# Substitutions in a nanobody directed at a YicC-like N-terminal domain-containing protein

The target, a YicC-like N-terminal domain-containing protein, has the sequence: MAQSTRDQSGTLEVEGETYVWELRRQPRPVAGGGWEGVAVSLRHQDFKREAIVQFPPPLRPNGRPDVEKQKVDLDAVRNAVTAAIEAGWDPASRGKAVVFDVDAEGR

The starting binder is a nanobody (VHH) of 114 residues: QVQLVESGGGLVQAGGSLRLSCAASGSDVRNRARGWYRQAPGKQRELVAAIYIGGSTQYADSVKGRFTLSRDNAKNTVYLQMNSLKPEDTAVYYCNVGNGYGYWGQGTQVTVSS

Folding the sequences together gives this model.
Amino acid sequence: MAQSTRDQSGTLEVEGETYVWELRRQPRPVAGGGWEGVAVSLRHQDFKREAIVQFPPPLRPNGRPDVEKQKVDLDAVRNAVTAAIEAGWDPASRGKAVVFDVDAEGR
Amino acid sequence: QVQLVESGGGLVQAGGSLRLSCAASGSDVRNRARGWYRQAPGKQRELVAAIYIGGSTQYADSVKGRFTLSRDNAKNTVYLQMNSLKPEDTAVYYCNVGNGYGYWGQGTQVTVSS
Repeated sequence: MAQSTRDQSGTLEVEGETYVWELRRQPRPVAGGGWEGVAVSLRHQDFKREAIVQFPPPLRPNGRPDVEKQKVDLDAVRNAVTAAIEAGWDPASRGKAVVFDVDAEGR
Repeated sequence: QVQLVESGGGLVQAGGSLRLSCAASGSDVRNRARGWYRQAPGKQRELVAAIYIGGSTQYADSVKGRFTLSRDNAKNTVYLQMNSLKPEDTAVYYCNVGNGYGYWGQGTQVTVSS
């Protein structure tokens, strides 16, 4: 069963480590047509280096946005922690947030 | 700054094939989604295909089974193989880095005659 929430921030566990997530962007229309999807920041609870993971816009089969009130899919966010680390995000490093574009399942 | 160079567009008869290429340079885009969008006259730009950091792909329903997106990370290039082309595929095709926002190419015309 998918885990979804209306919260705008929280914690989650991935492989015994605790990460803090925060909603940074709700789905929204963009100039020229189309939509942006959810963006979530991630950091390890003990460190400051953020990853910003961007999800695709929630589209219906006809290509129009599914604009239901937004819930964060926590299973997708957990997958996104793993995907960001595998793509080279080092939570203990220093620097600017690193942006990662994941699919709807967080991969 | 990212520069995107599209190639492979042109005129083709219905039922034919084209292969579009998009090479990215200027910055590291390996963490970004790569994709193709298209815009026909009088219509909004629409997603055609995207590939994400984990390698998964998304296609518009109208092109599933006919178009295939692939990525060559060593060349920082994505390809769109377009088969069984139809007149309704006629559009300017734009490559994109950034999941429908971010960086865009200048566009390449694809015209499918009946």

The site centres on target V99, F100 and D101, which lie in a strand, and on V102 and D103 in the loop that follows. A helix bearing target A83 runs alongside. In the starting model, binder N31, R32 and A33 of CDR1 meet the strand, while Y52, I53 and S56 of CDR2 contact the strand, loop and helix between them. Binder Y101 of CDR3 rests on target E36. Residues are numbered sequentially along each chain, without an antibody numbering scheme.

All structures and outcomes here are computed, and none has been tested by experiment. Each candidate carries one substitution in the template, meaning the best design so far, and is compared with it.

## 1. N99D

With N99D in CDR3, the candidate ranks about level with the template, which stays unchanged. The asparagine only grazes target Q54, F55, P56, D101 and V102, and the aspartate grazes just P56 and D101. Neither is firmly engaged, which may explain why a negative charge is tolerated near an acidic target residue.

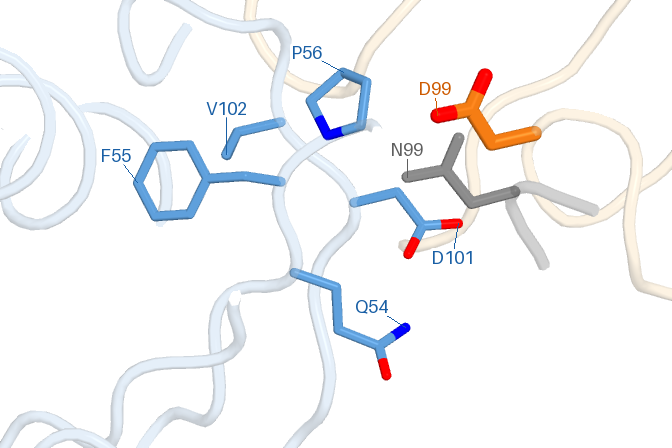
Binder N99D is shown with the old side chain in gray, the new one in orange, and target Q54, F55, P56, D101 and V102 in blue. Each close-up shows one of several predicted models, with close polar atoms joined by dashes; the text goes by what most predictions agree on, which may be fewer bonds.

## 2. I53A

The CDR2 substitution I53A outperforms the template in silico. Isoleucine packs against target A83, F100, D101 and V102, whereas alanine keeps only the packing on F100. The backbone hydrogen bond to target D101 survives, and binder S56 gains packing against target R107. The smaller side chain may let CDR2 settle more closely against the target. I53A is carried forward in the new template.

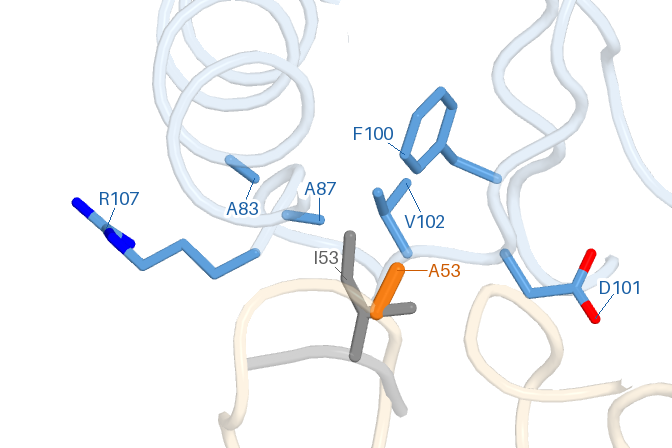
Binder I53A is shown with target A83, A87, F100, D101, V102 and R107.

## 3. S56G

Predicted affinity falls with S56G, also in CDR2. Serine forms hydrogen bonds with target D103 and the backbone of target R107, and it packs against R107. Glycine offers only a backbone hydrogen bond to R107. The small hydroxyl side chain appears useful for linking these two loop residues, and the template keeps it.

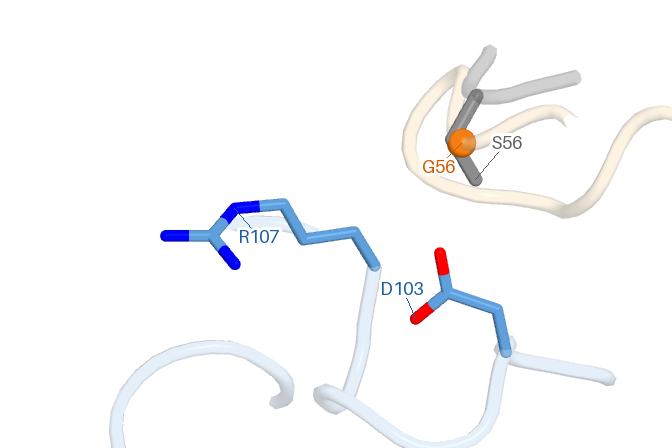
Binder S56G is shown with target D103 and R107.

## 4. G54R

G54R, in CDR2, ranks worse than the template and is discarded. Glycine makes a backbone hydrogen bond with target R107. Arginine gives this up and packs on target A83 and R107, bringing two positive charges close together.

Binder S56 also loses its hydrogen bond to target D103 and its packing on R107, although binder N99 gains hydrogen bonds to the backbone of target Q54 and V102. The new side chain seems to disturb the fit of CDR2, perhaps aggravated by charge repulsion.

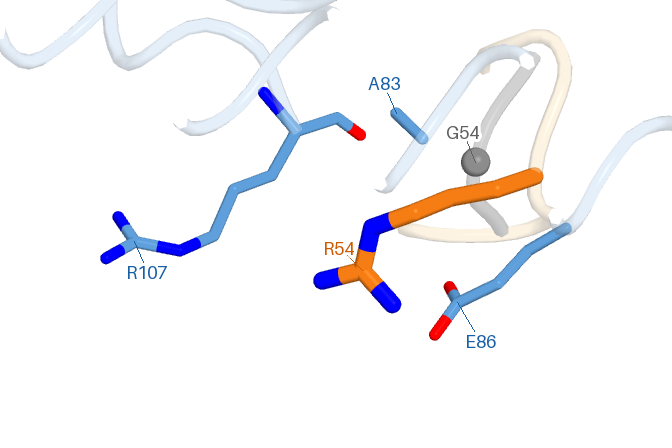
Binder G54R is shown with target A83, E86 and R107.

## 5. N31G

In CDR1, N31G is expected to help greatly. Asparagine packs on target F100 while its backbone forms a hydrogen bond with target D101, and glycine retains only that bond. Binder R32 regains the packing on target V99 seen in the starting model, and binder Y101 loses a contact with target P57.

These small changes do not fully explain so large a gain. Glycine may relieve crowding against F100 or allow a more favorable backbone conformation. The template now carries both N31G and I53A.

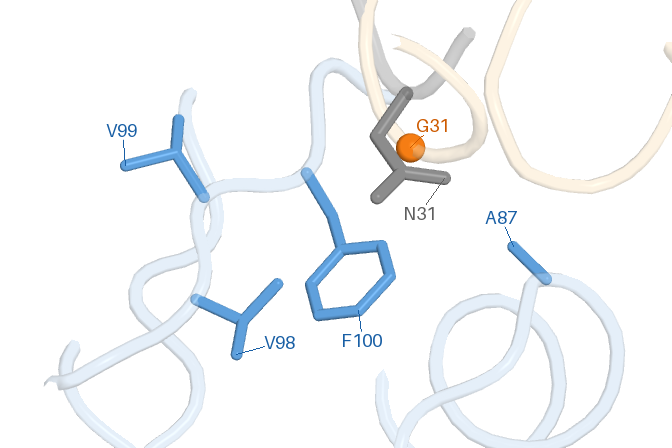
Binder N31G is shown with target A87, V98, V99 and F100.

## 6. S56H

The candidate with S56H in CDR2 underperforms in silico. Like serine, histidine forms hydrogen bonds with target D103 and R107 and packs on R107, and binder Y101 recovers its contact with target P57. However, binder G54 loses its backbone hydrogen bond to R107, suggesting that the ring displaces the neighbouring backbone. Taken with S56G, this points to a need for a side chain that is both polar and small, and serine stays.

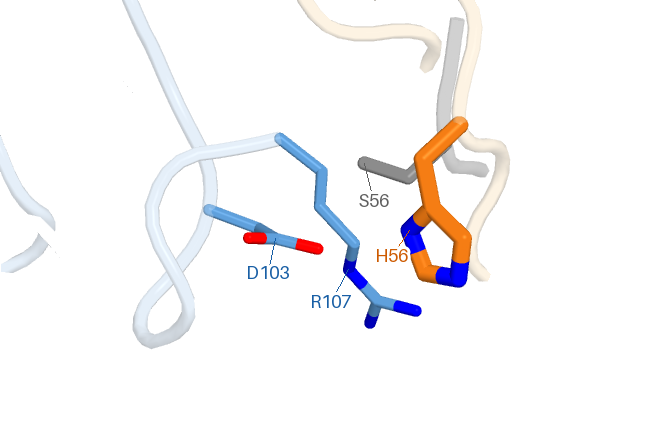
Binder S56H is shown with target D103 and R107.

## 7. A53G

Shortening the CDR2 side chain further with A53G makes predicted affinity fall sharply. The backbone hydrogen bond to target D101 remains, but the packing on target F100 disappears, and the only gain is binder Y101 touching target P57. The alanine methyl group probably fills a small hydrophobic space and may also restrain the loop. The template keeps alanine, which outranks both a larger and a smaller residue.

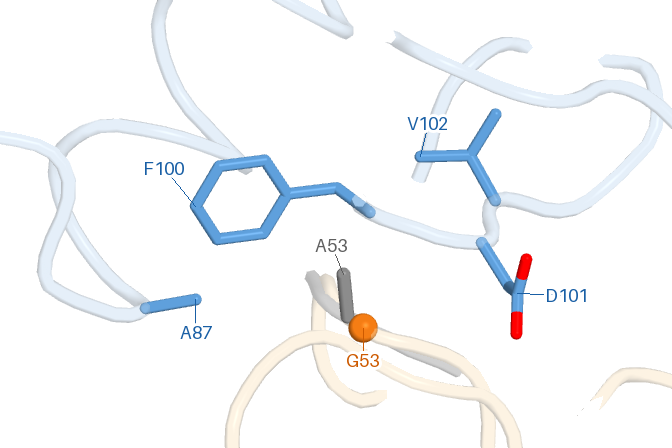
Binder A53G is shown with target A87, F100, D101 and V102.

## 8. Y52I

Y52I, in CDR2, ranks far worse and is not retained. Tyrosine packs on target V102 and D103, whereas isoleucine finds no stable contact and the nanobody shifts on the target. Binder G31 and A53 both lose their backbone hydrogen bonds to target D101, and A53 leaves target F100.

In the shifted arrangement, binder R32 forms a salt bridge with target E36, while binder Y101 makes a backbone hydrogen bond with target W35 and packs on target P56. These evidently do not compensate. Hydrophobicity alone seems insufficient without the reach and flat face of the ring.

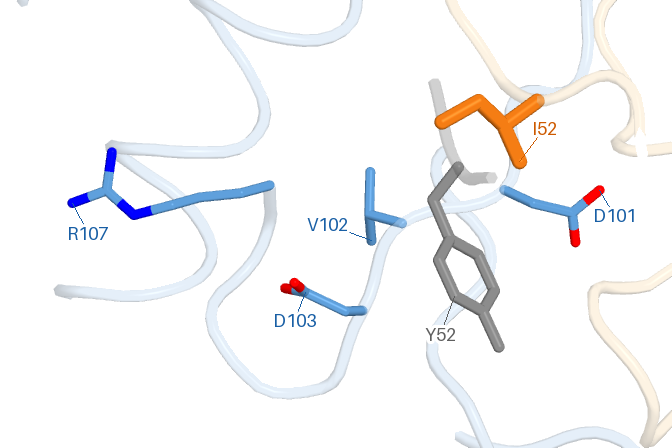
Binder Y52I is shown with target D101, V102, D103 and R107.

## 9. Y52R

Arginine at the same position, Y52R, is expected to hurt. It preserves the tyrosine's packing on target V102 and D103 and adds packing on target D101, while binder S56 gains a backbone hydrogen bond to target R107. The contacts alone do not account for the decline. A flexible chain may cover this surface less well than a rigid ring, and it forms no salt bridge with either aspartate. The template is unchanged.

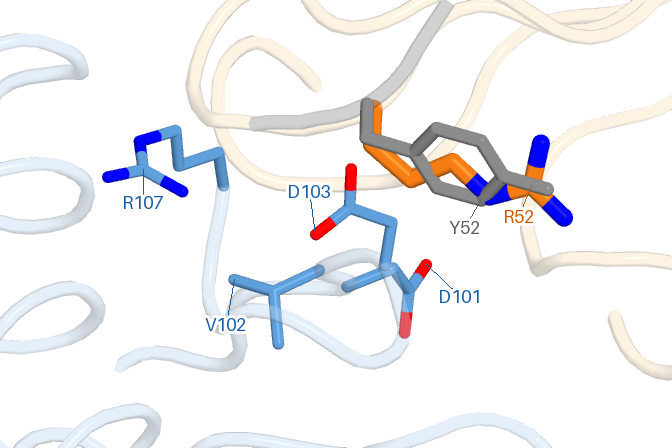
Binder Y52R is shown with target D101, V102, D103 and R107.

## 10. Y52N

With Y52N, the candidate underperforms in silico by a wide margin. Asparagine packs on target D101 and V102 but lacks the tyrosine's contact with D103. Binder Y101 also loses a hydrogen bond to the backbone of target W35. Both shorter replacements miss D103 and fare worse than arginine, which suggests that reach matters here. Tyrosine remains in the template.

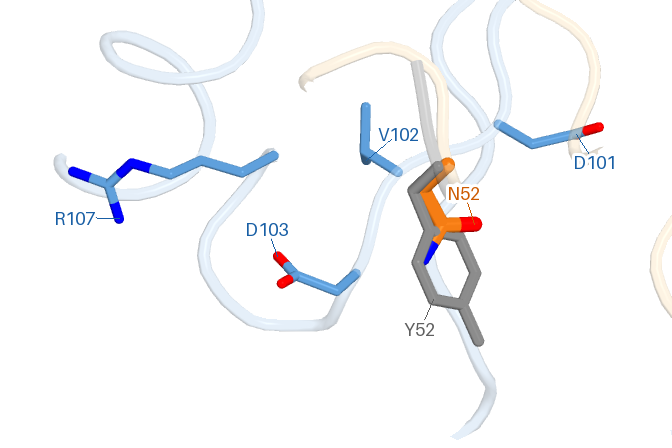
Binder Y52N is shown with target D101, V102, D103 and R107.

## 11. R32I

Predicted affinity drops with R32I in CDR1. Arginine packs on target V99 and D101 and forms a salt bridge with D101, whereas isoleucine merely brushes both. A short, uncharged side chain apparently replaces neither the packing nor the charge pairing, so the substitution is discarded.

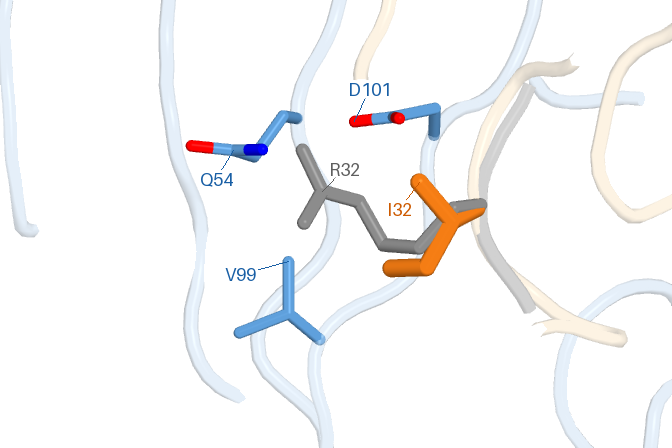
Binder R32I is shown with target Q54, V99 and D101.

## 12. G54D

The CDR2 substitution G54D ranks far worse, and the template stands. No reliable binding arrangement emerges, so there are no new contacts to compare with the glycine's backbone hydrogen bond to target R107. Aspartate might in principle pair with R107, but target E86 is also nearby, and the loop may not accept a side chain here. The cause remains uncertain.

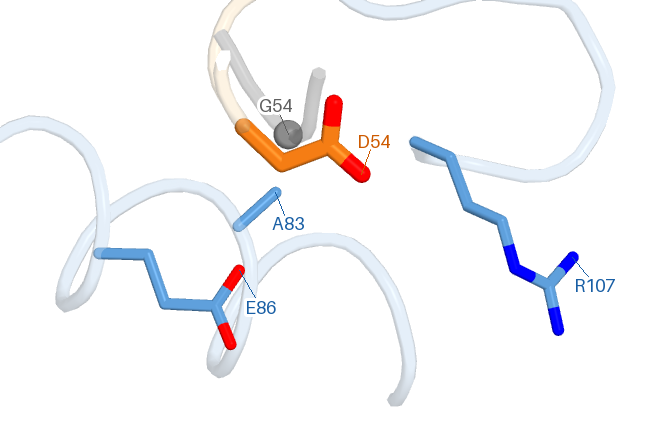
Binder G54D is shown with target A83, E86 and R107.

## 13. G54K

G54K, at the same position, is expected to hurt severely. Lysine keeps the glycine's backbone hydrogen bond to target R107, packs on target A83 and R107, and forms a salt bridge with target E86. Meanwhile, binder A53 loses its packing on target F100, and binder S56 loses its packing on R107.

A new salt bridge can therefore come at the expense of neighbouring contacts. Since side chains of either charge rank below glycine, limited space or backbone geometry is a likelier common cause than charge. The template keeps G54.

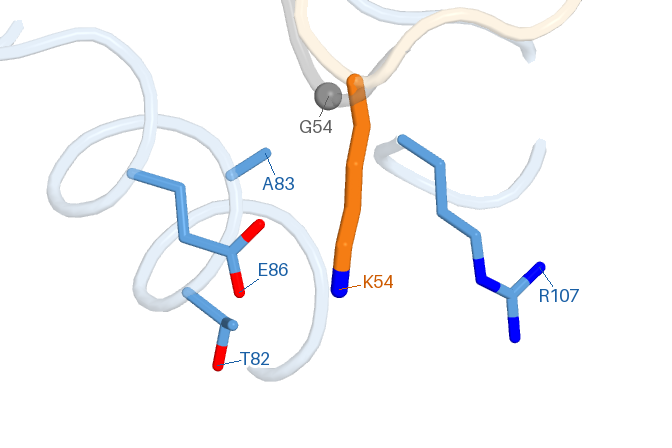
Binder G54K is shown with target T82, A83, E86 and R107.

## 14. R32M

The candidate carrying R32M in CDR1 underperforms the template in silico and is set aside. Methionine is long and flexible like arginine, yet it only grazes target D101, losing the salt bridge and the packing on target V99. As with R32I, the result suggests that the positive charge helps hold this side chain against the strand.

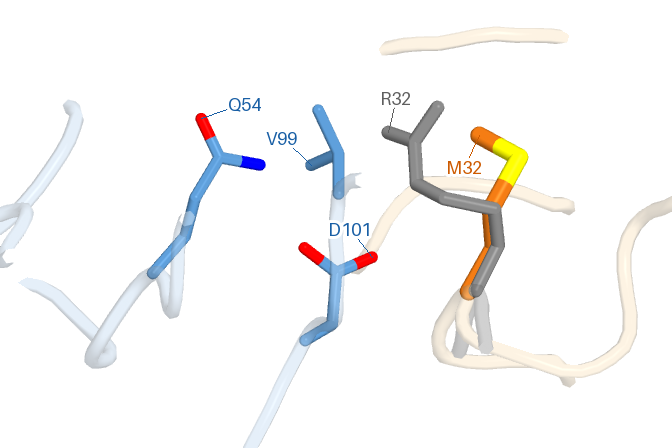
Binder R32M is shown with target Q54, V99 and D101.

## 15. G31Y

Predicted affinity falls steeply with G31Y in CDR1. Tyrosine preserves the glycine's backbone hydrogen bond to target D101 and adds packing on target A87, V98 and F100, so no lost contact explains the result. Both asparagine and tyrosine touch F100 and rank far below glycine, consistent with crowding or backbone strain at this position. G31 stays in the template.

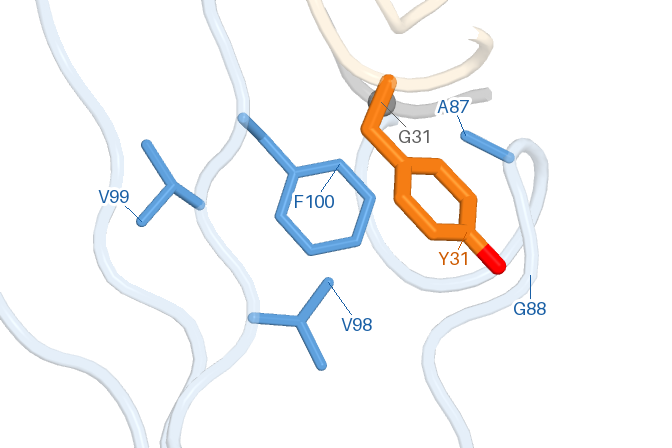
Binder G31Y is shown with target A87, G88, V98, V99 and F100.

## 16. R30M

R30M, in CDR1, leaves predicted affinity essentially unchanged. Arginine makes only marginal contact with target A87, whereas methionine packs on target A87, G88, V98 and F100. The extra packing brings no clear benefit, perhaps because it lies at the edge of the interface, and the template keeps arginine.

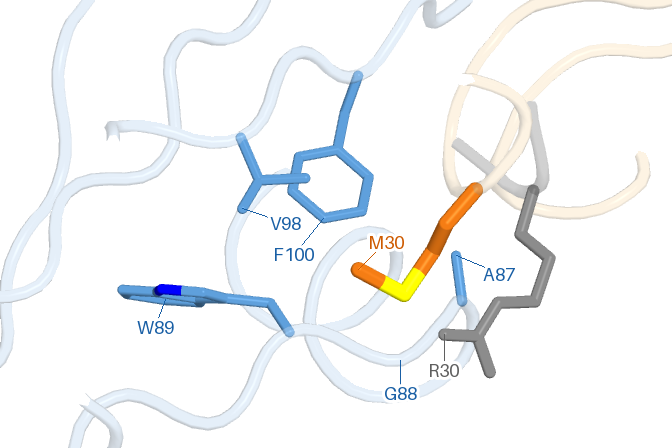
Binder R30M is shown with target A87, G88, W89, V98 and F100.

## The final design and the requirements of the site

The best design overall combines I53A and N31G: QVQLVESGGGLVQAGGSLRLSCAASGSDVRGRARGWYRQAPGKQRELVAAIYAGGSTQYADSVKGRFTLSRDNAKNTVYLQMNSLKPEDTAVYYCNVGNGYGYWGQGTQVTVSS

It ranks far better than the starting nanobody, and its interface is predicted with confidence.

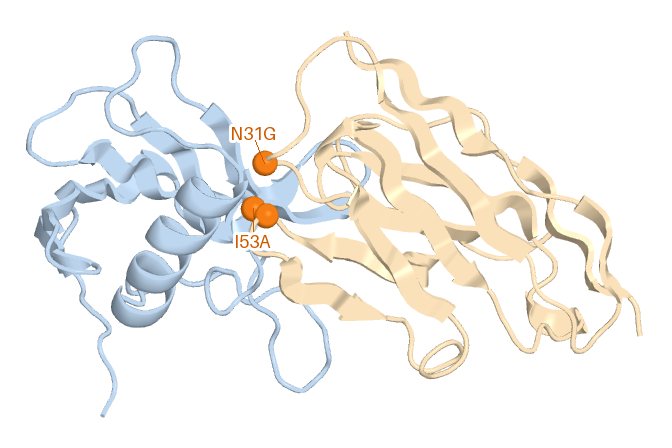
The final complex is shown with the target in pale blue, the binder in pale orange, and the side chains that differ from the start as orange spheres.

The predictions favor a binder whose backbone lies close to the target. Binder G31, A33 and A53 use their backbones to form hydrogen bonds with target D101, and binder G54 and G55 do the same with target R107. Binder Y101 adds packing on target V30 and G34 and a hydrogen bond to the backbone of target W35. Binder positions 33, 55 and 101 are not varied here, so their preferences are unknown.

Among the residues tried, the predictions favor glycine at binder positions 31 and 54, and alanine at 53 to meet target F100. They favor arginine at 32 to pair with target D101, tyrosine at 52 to cover target V102 and D103, and serine at 56 to link target D103 and R107. Binder positions 30 and 99 each tolerate the one substitution examined.

The changes to avoid, on these predictions, are added bulk at binder positions 31, 53, 54 and 56, loss of the small side chains at 53 and 56, removal of the charge at 32, and replacement of the ring at 52. At this site, extra contacts are a poor guide to improvement, and the models favor side chains that preserve the close fit of CDR1 and CDR2.